Antibody mutations against a Streptomyces nuclear transport factor 2 family protein

The target, a nuclear transport factor 2 family protein from Streptomyces: MEPLRVVARLWERIEARDWEGVAALIAEDAVIEWPVSAERIVGRANFIAVNSDDGDADEKPVRVLRILADGDHVVTEVEVPQGHVLYRAVSLWTVRGGEIVGAREYWTSPGQDPAPRWRAGFVEPLAAD

The starting antibody Fv, its heavy (HC) and light (LC) chains each numbered sequentially: VH: QVQLVQSGAEVRKPGASVTVSCKTSGYTLTYRNIVWVRQAPGQGLEWMGVIYPKKDKTYFAQKFKGRVTLTRDTSTSTVFMELSSLRSDDTAIYYCARESGFGRFIPTQGKLKFWGQGTLVTVSS VL: DIVMTQSPLSLPVTPGEAASISCRSSQSLLDGNGFNYLDWYLQKPGQSPQLLIYLASYRRTGVPHRFSGSGSGTEFTLKISRVEAEDVGVYYCMQNADYYTFGQGTKVEIK

This is the structural model for those sequences.
């Protein structure tokens, strides 16, 4: 299966809470890096344990904004609304043999970073979409 | 579907020990933590401890340190709570509960969505 | 240890009227992302506790909208907009910022 399809299916199965199907897309020894929190997930079992949920109604669907692929490398941009906050991520996936073998994910904090006054005349608010 | 089924009621004399089991199903035991809570007759809920079955780590409320032991058997998907040196004021219903989670976005240690049916332990002479 | 204090401890209500339960913590339950680590549980007579509200204000799936949670930091409130007979039982707040601590409970009963 093409790498782009593997990663697209990952997000679909997360949305569906199909954790067995998610596990089938993850290599047993996969490493997922989280530079923003300075953490990493080692292995399929830990990936599932961290990412699985119990299906509470307040969960918001993952919105996949973009998927781009070049060979074994896939980039996704996603948004995940959670109550009053919005999480965003850019994730760099490595796919081999139809499985995710690794990733580097940049998850933003839900808060808005301060916008310094010096550039106020050169920017405008981000459009809501 | 997630279920927690506890062992049956127990009667003990002061100074003895008791073990209550909590058999889980509908998920993999090592994926979530198990919390123990008790309720004496006519009284409120009281947290006793938590077991992190993935790494077999345990933490206890100060009141119960030294008297309570939490263990797990991953092959039978069961957690065990042993309370030793029993006193009459340990008479209570003992509950296991599983922490609920929502991946990395909502803290997983917060909510106790799934509860066992409770186990009455009576300590009397 | 974080101490949780509920008031009132007993709350007789007439069906159809509103009810309000307060919960105070000895320490702030608010994290850096704006989440309050405070749950509300209902224990109906003869039953195990059941989760109603988590993170101060989020309803568990299937909980009627007449239940609402609010508050932040050290002060929290559970409101029942129109009490029904099935709402009787003991309501507990619980902090989960530093392991777990329950409030004393508020017994809601008809009349």
């Amino acid at each position: 299966m093409e790498p782009l399809r593997v990663v697209a299916r990952l997000w679909e199965r997360i949305e569906a809470r199909d954790w067995e199907g998610v596990a089938a897309l993850i290599a047993e020894d996969a490493v997922i890096e989280w530079p923003v929190s300075a953490e990493r997930i080692v292995g399929r079992a830990n990936f599932i344990a961290v990412n699985s949920d119990d299906g509470d109604a307040d969960e918001k669907p993952v919105r996949v904004l973009r998927i781009l692929a070049d060979g074994d490398h896939v980039v996704t941009e996603v948004e995940v609304p959670q109550g009053h906050v919005l999480y965003r991520a850019v994730s760099l996936w490595t796919v081999r043999g139809g499985e995710i073998v690794g990733a580097r994910e940049y998850w933003t904090s839900p808060g808005q970073d301060p916008a310094p006054r010096w550039r106020a005349g050169f920017v405008e608010p981000l459009a809501a979409d | 579907q997630v279920q927690l089924v506890q062992s049956g009621a127990e009667v003990r004399k002061p100074g003895a020990s008791v073990t209550v089991s909590c058999k889980t199903s509908g998920y993999t035991l090592t994926y979530r933590n198990i919390v123990w809570v008790r309720q004496a007759p006519g009284q409120g809920l009281e947290w006793m401890g938590v077991i992190y079955p993935k790494k077999d780590k345990t933490y206890f409320a100060q009141k119960f340190k030294g008297r309570v032991t939490l263990t797990r058997d991953t092959s039978t998907s069961t957690v065990f709570m042993e309370l030793s040196s029993l006193r009459s004021d340990d008479t209570a219903i003992y509950y296991c509960a599983r922490e609920s989670g929502f991946g990395r976005f909502i803290p997983t240690q917060g909510k106790l969505k799934f509860w066992g049916q409770g186990t009455l332990v009576t300590v009397s002479s | 240890d974080i101490v949780m204090t509920q008031s009132p401890l007993s709350l007789p209500v007439t069906p159809g009227e509103a009810a309000s339960i307060s919960c105070r913590s000895s320490q702030s339950l608010l994290d850096g992302n704006g989440f309050n680590y405070l749950d509300w549980y209902l224990q109906k007579p003869g039953q195990s506790p059941q989760l109603l509200i988590y993170l101060a204000s989020y309803r568990r799936t299937g909980v009627p909208h007449r239940f609402s949670g609010s508050g932040s930091g050290t002060e929290f409130t559970l409101k029942i907009s129109r009490v029904e007979a099935e709402d009787v039982g003991v309501y507990y707040c619980m902090q989960n910022a530093d392991y777990y601590t329950f409030g004393q409970g508020t017994k809601v009963e008809i009349k």

All structures and binding effects here are model predictions, and experiments might show otherwise.

Round 1. We begin with HC p.Ser100Arg + LC p.Asn33Gly. The serine hydrogen-bonds to target Asp54, and the asparagine rests against target Pro110. Predicted binding is essentially unchanged, so the starting design remains our template. The arginine forms salt bridges with target Asp56 and Glu59, but HC Lys111 loses its own to Asp56, suggesting a trade of partners.

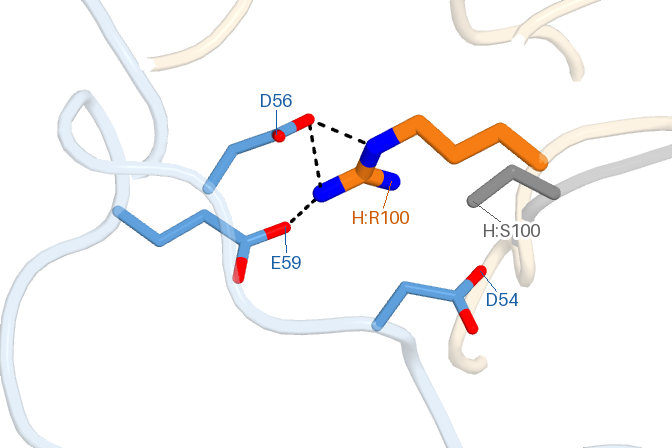
HC p.Ser100Arg near target Asp54, Asp56 and Glu59, with the old side chain gray, the new one orange and target residues blue. Throughout, dashed lines are the polar contacts of just the one model drawn; the description keeps to bonds found in a majority of the models.

Round 2. Next comes HC p.Ser100Asp + HC p.Phe102Thr. Alongside the serine's bond to Asp54, the phenylalanine lies against target Asp53, Glu59 and Gln82. We expect neither gain nor loss. The aspartate puts like charge beside Asp54, and the threonine only grazes Gln82; the contacts do not explain this tolerance.

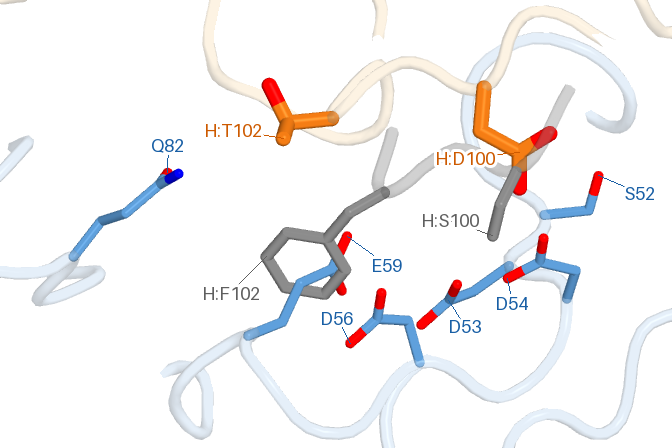
HC p.Ser100Asp + HC p.Phe102Thr near target Asp54, Glu59 and Gln82.

Round 3. HC p.Ser100Asn + LC p.Tyr58Ser changes that serine again, plus a tyrosine that touches target Gly83 and hydrogen-bonds to His84. The prediction hardly moves. The asparagine sits against Asp54, while the new serine finds no lasting partner, so the tyrosine's bonds appear dispensable here.

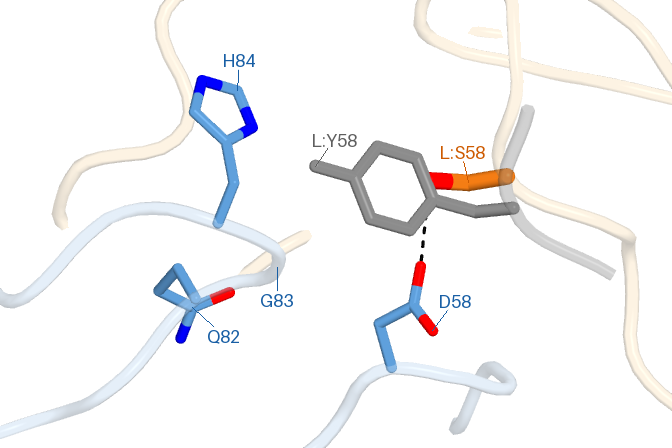
LC p.Tyr58Ser near target Gly83 and His84.

Round 4. With HC p.Arg98Lys + HC p.Phe102Asn, we replace an arginine salt-bridged to target Asp54 and the phenylalanine beside Asp53, Glu59 and Gln82. The pair is predicted to be neutral. Lysine preserves the bridge, and asparagine hydrogen-bonds to the target's Asn51 backbone. Either positive side chain seems adequate at HC 98.

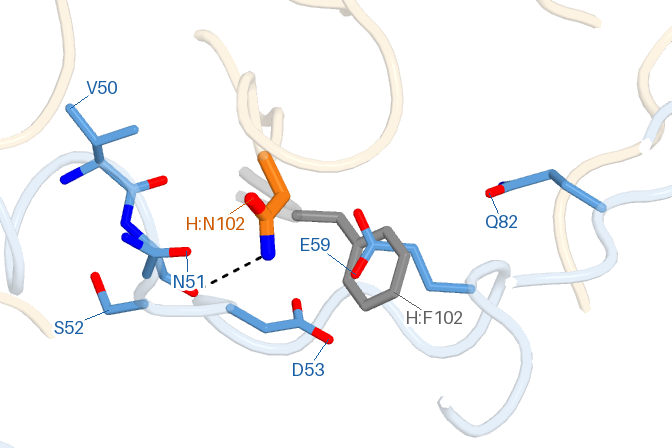
HC p.Phe102Asn near target Asn51, Asp53, Glu59 and Gln82.

Round 5. HC p.Ser100Ala + HC p.Ile106Met removes the hydroxyl bonded to target Asp54 and swaps an isoleucine touching Gln82. Expected binding stays level, and we keep the template. Methionine still meets Gln82, while alanine scarcely reaches Asp54. Given the varied replacements tolerated, HC Ser100 probably contributes little.

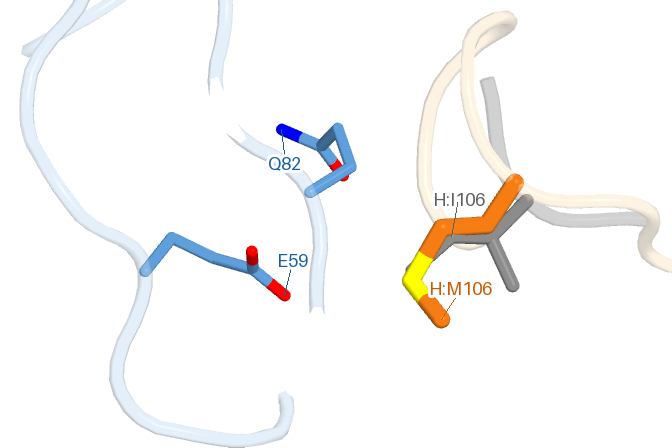
HC p.Ile106Met near target Glu59 and Gln82.

Round 6. Now consider HC p.Arg32Phe + LC p.Phe35Gly. The arginine hydrogen-bonds to the target backbone at Ala49 and Ser52; the phenylalanine covers target His84 and Val85. This is expected to hurt, and we drop it. No reliable binding pose emerges. Losing either the hydrogen-bond donor or the ring could be responsible.

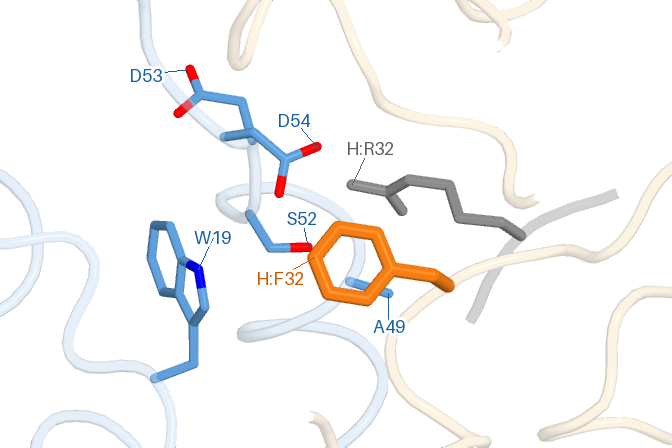
HC p.Arg32Phe near target Ala49 and Ser52.

Round 7. In HC p.Gly101Lys + HC p.Ile106Leu, the glycine being replaced bonds through its backbone to target Asp54, and the isoleucine touches Gln82. The result is a predicted gain, and this becomes the template. The pose shifts. Lysine retains backbone bonding to Asp54, lies along Asp53 and hydrogen-bonds to the backbone of target Val50 and Ser52, while leucine stays against Gln82. An amine among backbone oxygens plausibly helps, though neither mutation is tested alone.

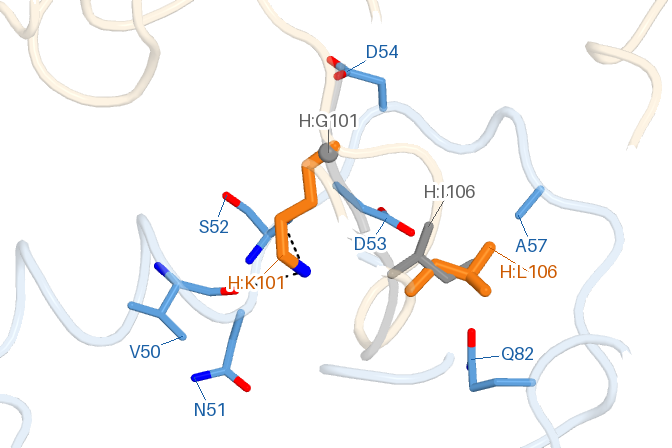
HC p.Gly101Lys + HC p.Ile106Leu near target Val50, Ser52, Asp53, Asp54 and Gln82.

Round 8. We turn to HC p.Arg32Glu + HC p.Phe105Ile. The arginine bonds to target Ala49 and Ser52, and the phenylalanine contacts Val80, Gln82 and Trp107. The model predicts a loss, so the template stands. Glutamate has no stable contact, isoleucine sits by target Trp11, Asn51 and Trp107, and HC Lys101 loses its bonds to Asp54. As in round 6, removing a donor to backbone oxygens may be costly.

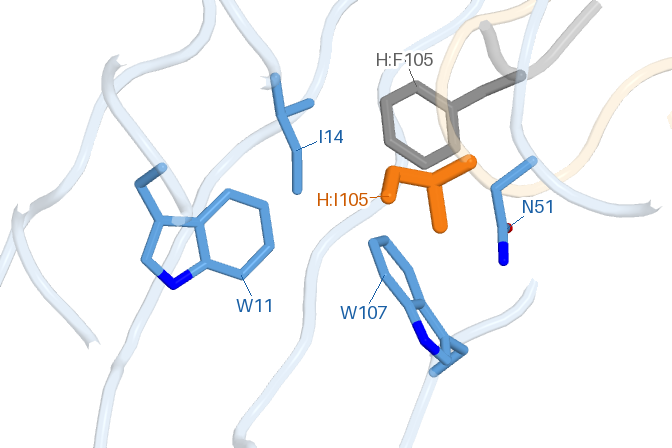
HC p.Phe105Ile near target Trp11, Asn51 and Trp107, with the old binder laid onto the new pose.

Round 9. HC p.Lys54Tyr + HC p.Arg104Tyr replaces a lysine that just brushes target Asn46 and an arginine that now bridges to Glu15 and Glu59 and touches Ile14, Trp19 and Asp53. We expect these mutations to hurt and set them aside. HC Tyr54 remains peripheral; HC Tyr104 meets Trp19 and bonds through its backbone to Gln82. The missing salt bridges are a likely cause.

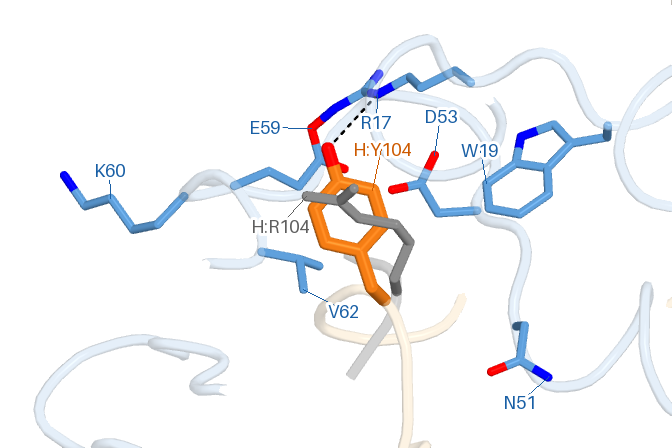
HC p.Arg104Tyr near target Trp19, Asp53 and Glu59.

Round 10. Take HC p.Tyr31Phe + HC p.Arg98Gln, where the tyrosine rests on target Ile48 and Ala49 and the arginine pairs with Asp54. A predicted loss leaves the template in place. Phenylalanine keeps both contacts, but glutamine holds none, and HC Lys113 lets go of target Asp56. Although HC Arg32 picks up Asp54, lysine's tolerance in round 4 suggests that charge at HC 98 matters.

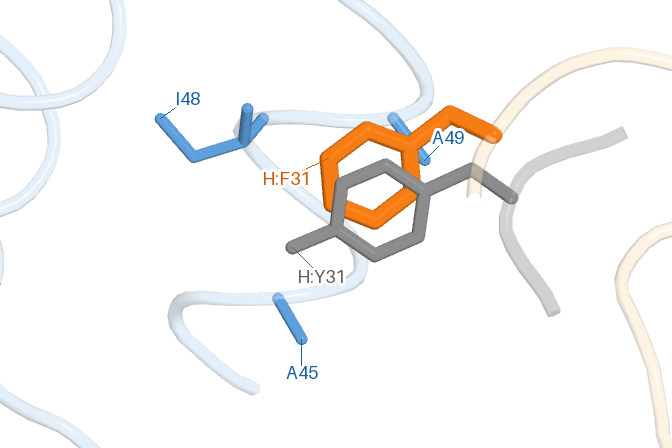
HC p.Tyr31Phe near target Ile48 and Ala49.

Round 11. HC p.Arg104Glu + HC p.Lys113Gln alters the arginine paired with target Glu15 and Glu59 and the lysine paired with Asp56. The predicted loss is large, and we discard both. The model cannot place the antibody with confidence. Reversing one positive charge and erasing another probably suits this acidic surface poorly.

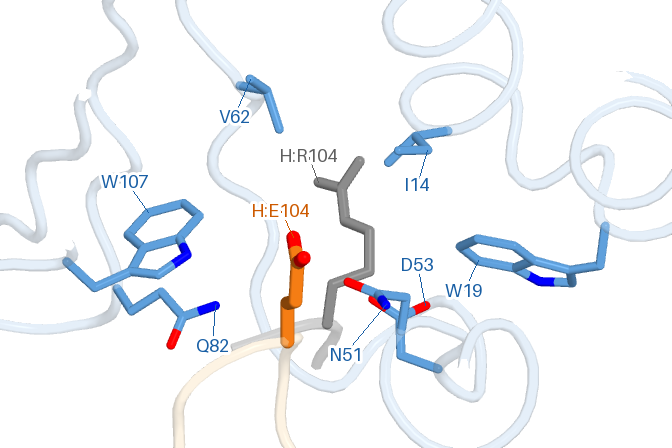
HC p.Arg104Glu near target Ile14, Trp19 and Asp53.

Round 12. In HC p.Tyr31Phe + HC p.Phe102Leu, we revisit the tyrosine on target Ile48 and Ala49, along with a phenylalanine that now touches Asp56 and bonds backbone to backbone with Ala57. This pair is expected to help and joins the template. HC Phe31 keeps the tyrosine's contacts, while leucine extends the backbone pairing to target Gly55 and Asp56. Perhaps the smaller side chain lets the loops approach, but the credit cannot be divided.

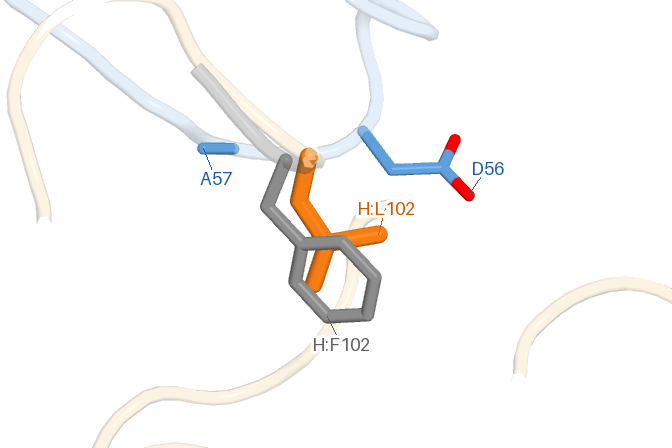
HC p.Phe102Leu near target Asp56 and Ala57.

Round 13. Here we have HC p.Lys54Asn + HC p.Pro107Phe. The lysine now hydrogen-bonds to target Asn46, and the proline has no consistent partner. We get a predicted gain and carry both forward. Asparagine keeps the Asn46 bond, and phenylalanine nestles against target Trp34, Tyr87 and Trp107. HC Leu102 gives up its bonds to Gly55 and Asp56, while HC Gly103 takes over Gly55. Burying a ring among aromatics is the likelier explanation, though it is not isolated.

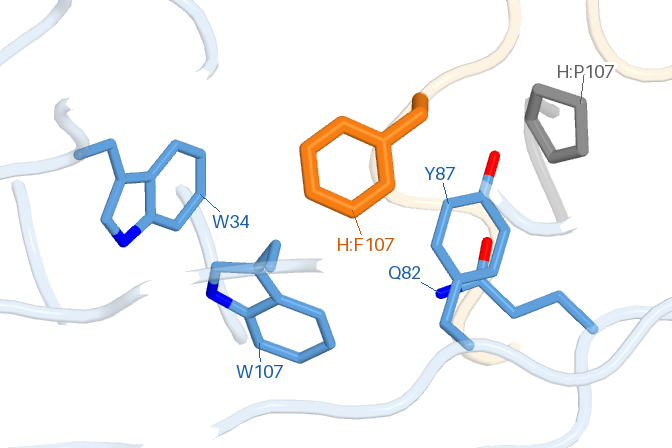
HC p.Pro107Phe near target Trp34, Tyr87 and Trp107, with the old binder laid onto the new pose.

Round 14. LC p.Asn33His + LC p.Phe35Tyr changes an asparagine that bonds to target Tyr87 and touches Pro110, and the phenylalanine over His84 and Val85. No appreciable change is predicted, so the template stays. Both replacements keep those contacts, and tyrosine adds a bond to the target's Gln82 backbone. HC Phe107 slips off Trp34, possibly offsetting that addition.

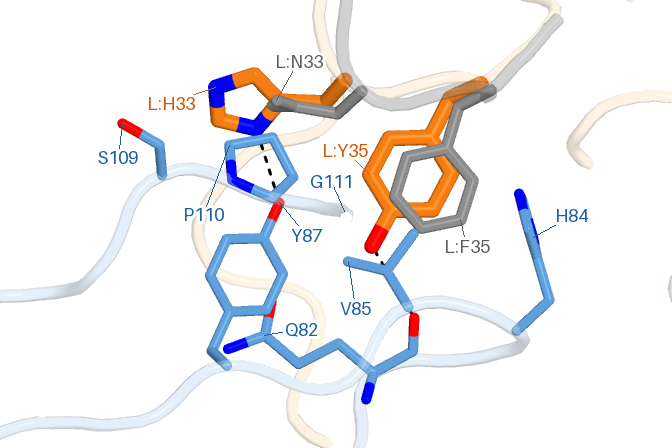
LC p.Asn33His + LC p.Phe35Tyr near target Gln82, His84, Val85, Tyr87 and Pro110.

The best design combines rounds 7, 12 and 13, for a large predicted gain over the start and a confidently modelled interface: VH: QVQLVQSGAEVRKPGASVTVSCKTSGYTLTFRNIVWVRQAPGQGLEWMGVIYPNKDKTYFAQKFKGRVTLTRDTSTSTVFMELSSLRSDDTAIYYCARESKLGRFLFTQGKLKFWGQGTLVTVSS VL: DIVMTQSPLSLPVTPGEAASISCRSSQSLLDGNGFNYLDWYLQKPGQSPQLLIYLASYRRTGVPHRFSGSGSGTEFTLKISRVEAEDVGVYYCMQNADYYTFGQGTKVEIK

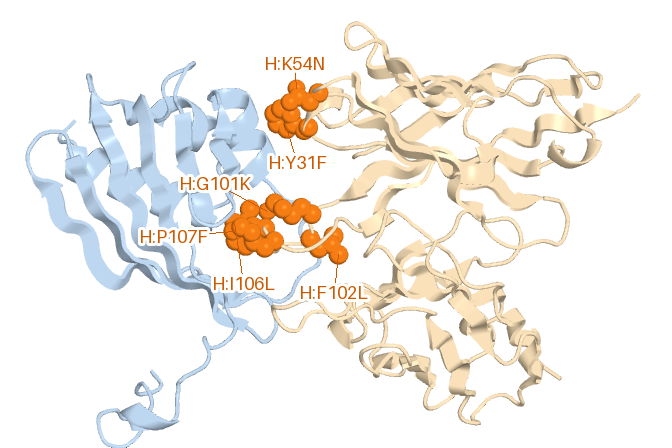
The final complex, with the target pale blue, the binder pale orange and side chains that differ from the start as orange spheres.

So what does this target want? The predictions favor positive side chains from the third HC loop facing its acidic residues: arginine or lysine at HC 98 for Asp54, HC Arg104 for Glu15 and Glu59, and HC Lys113 for Asp56. They also favor long hydrogen-bond donors, HC Arg32 and HC Lys101, along the target backbone from Ala49 to Ser52.

For packing, the preferred design places HC Phe107 among target Trp34, Tyr87 and Trp107, with HC Leu106 against Val50 and Trp107. Rings at HC 31, HC 105 and LC 35 cover target Ile48 and Ala49, Gln82 and Gly83, and His84 and Val85, respectively. HC 100 looks permissive in the starting pose, and extra polar contacts do not guarantee a predicted gain.

The predictions argue against neutralizing or reversing the charges at HC 32, 98, 104 and 113, or removing the rings at HC 105 and LC 35. Since every mutation comes paired with another, each single-position preference remains an inference.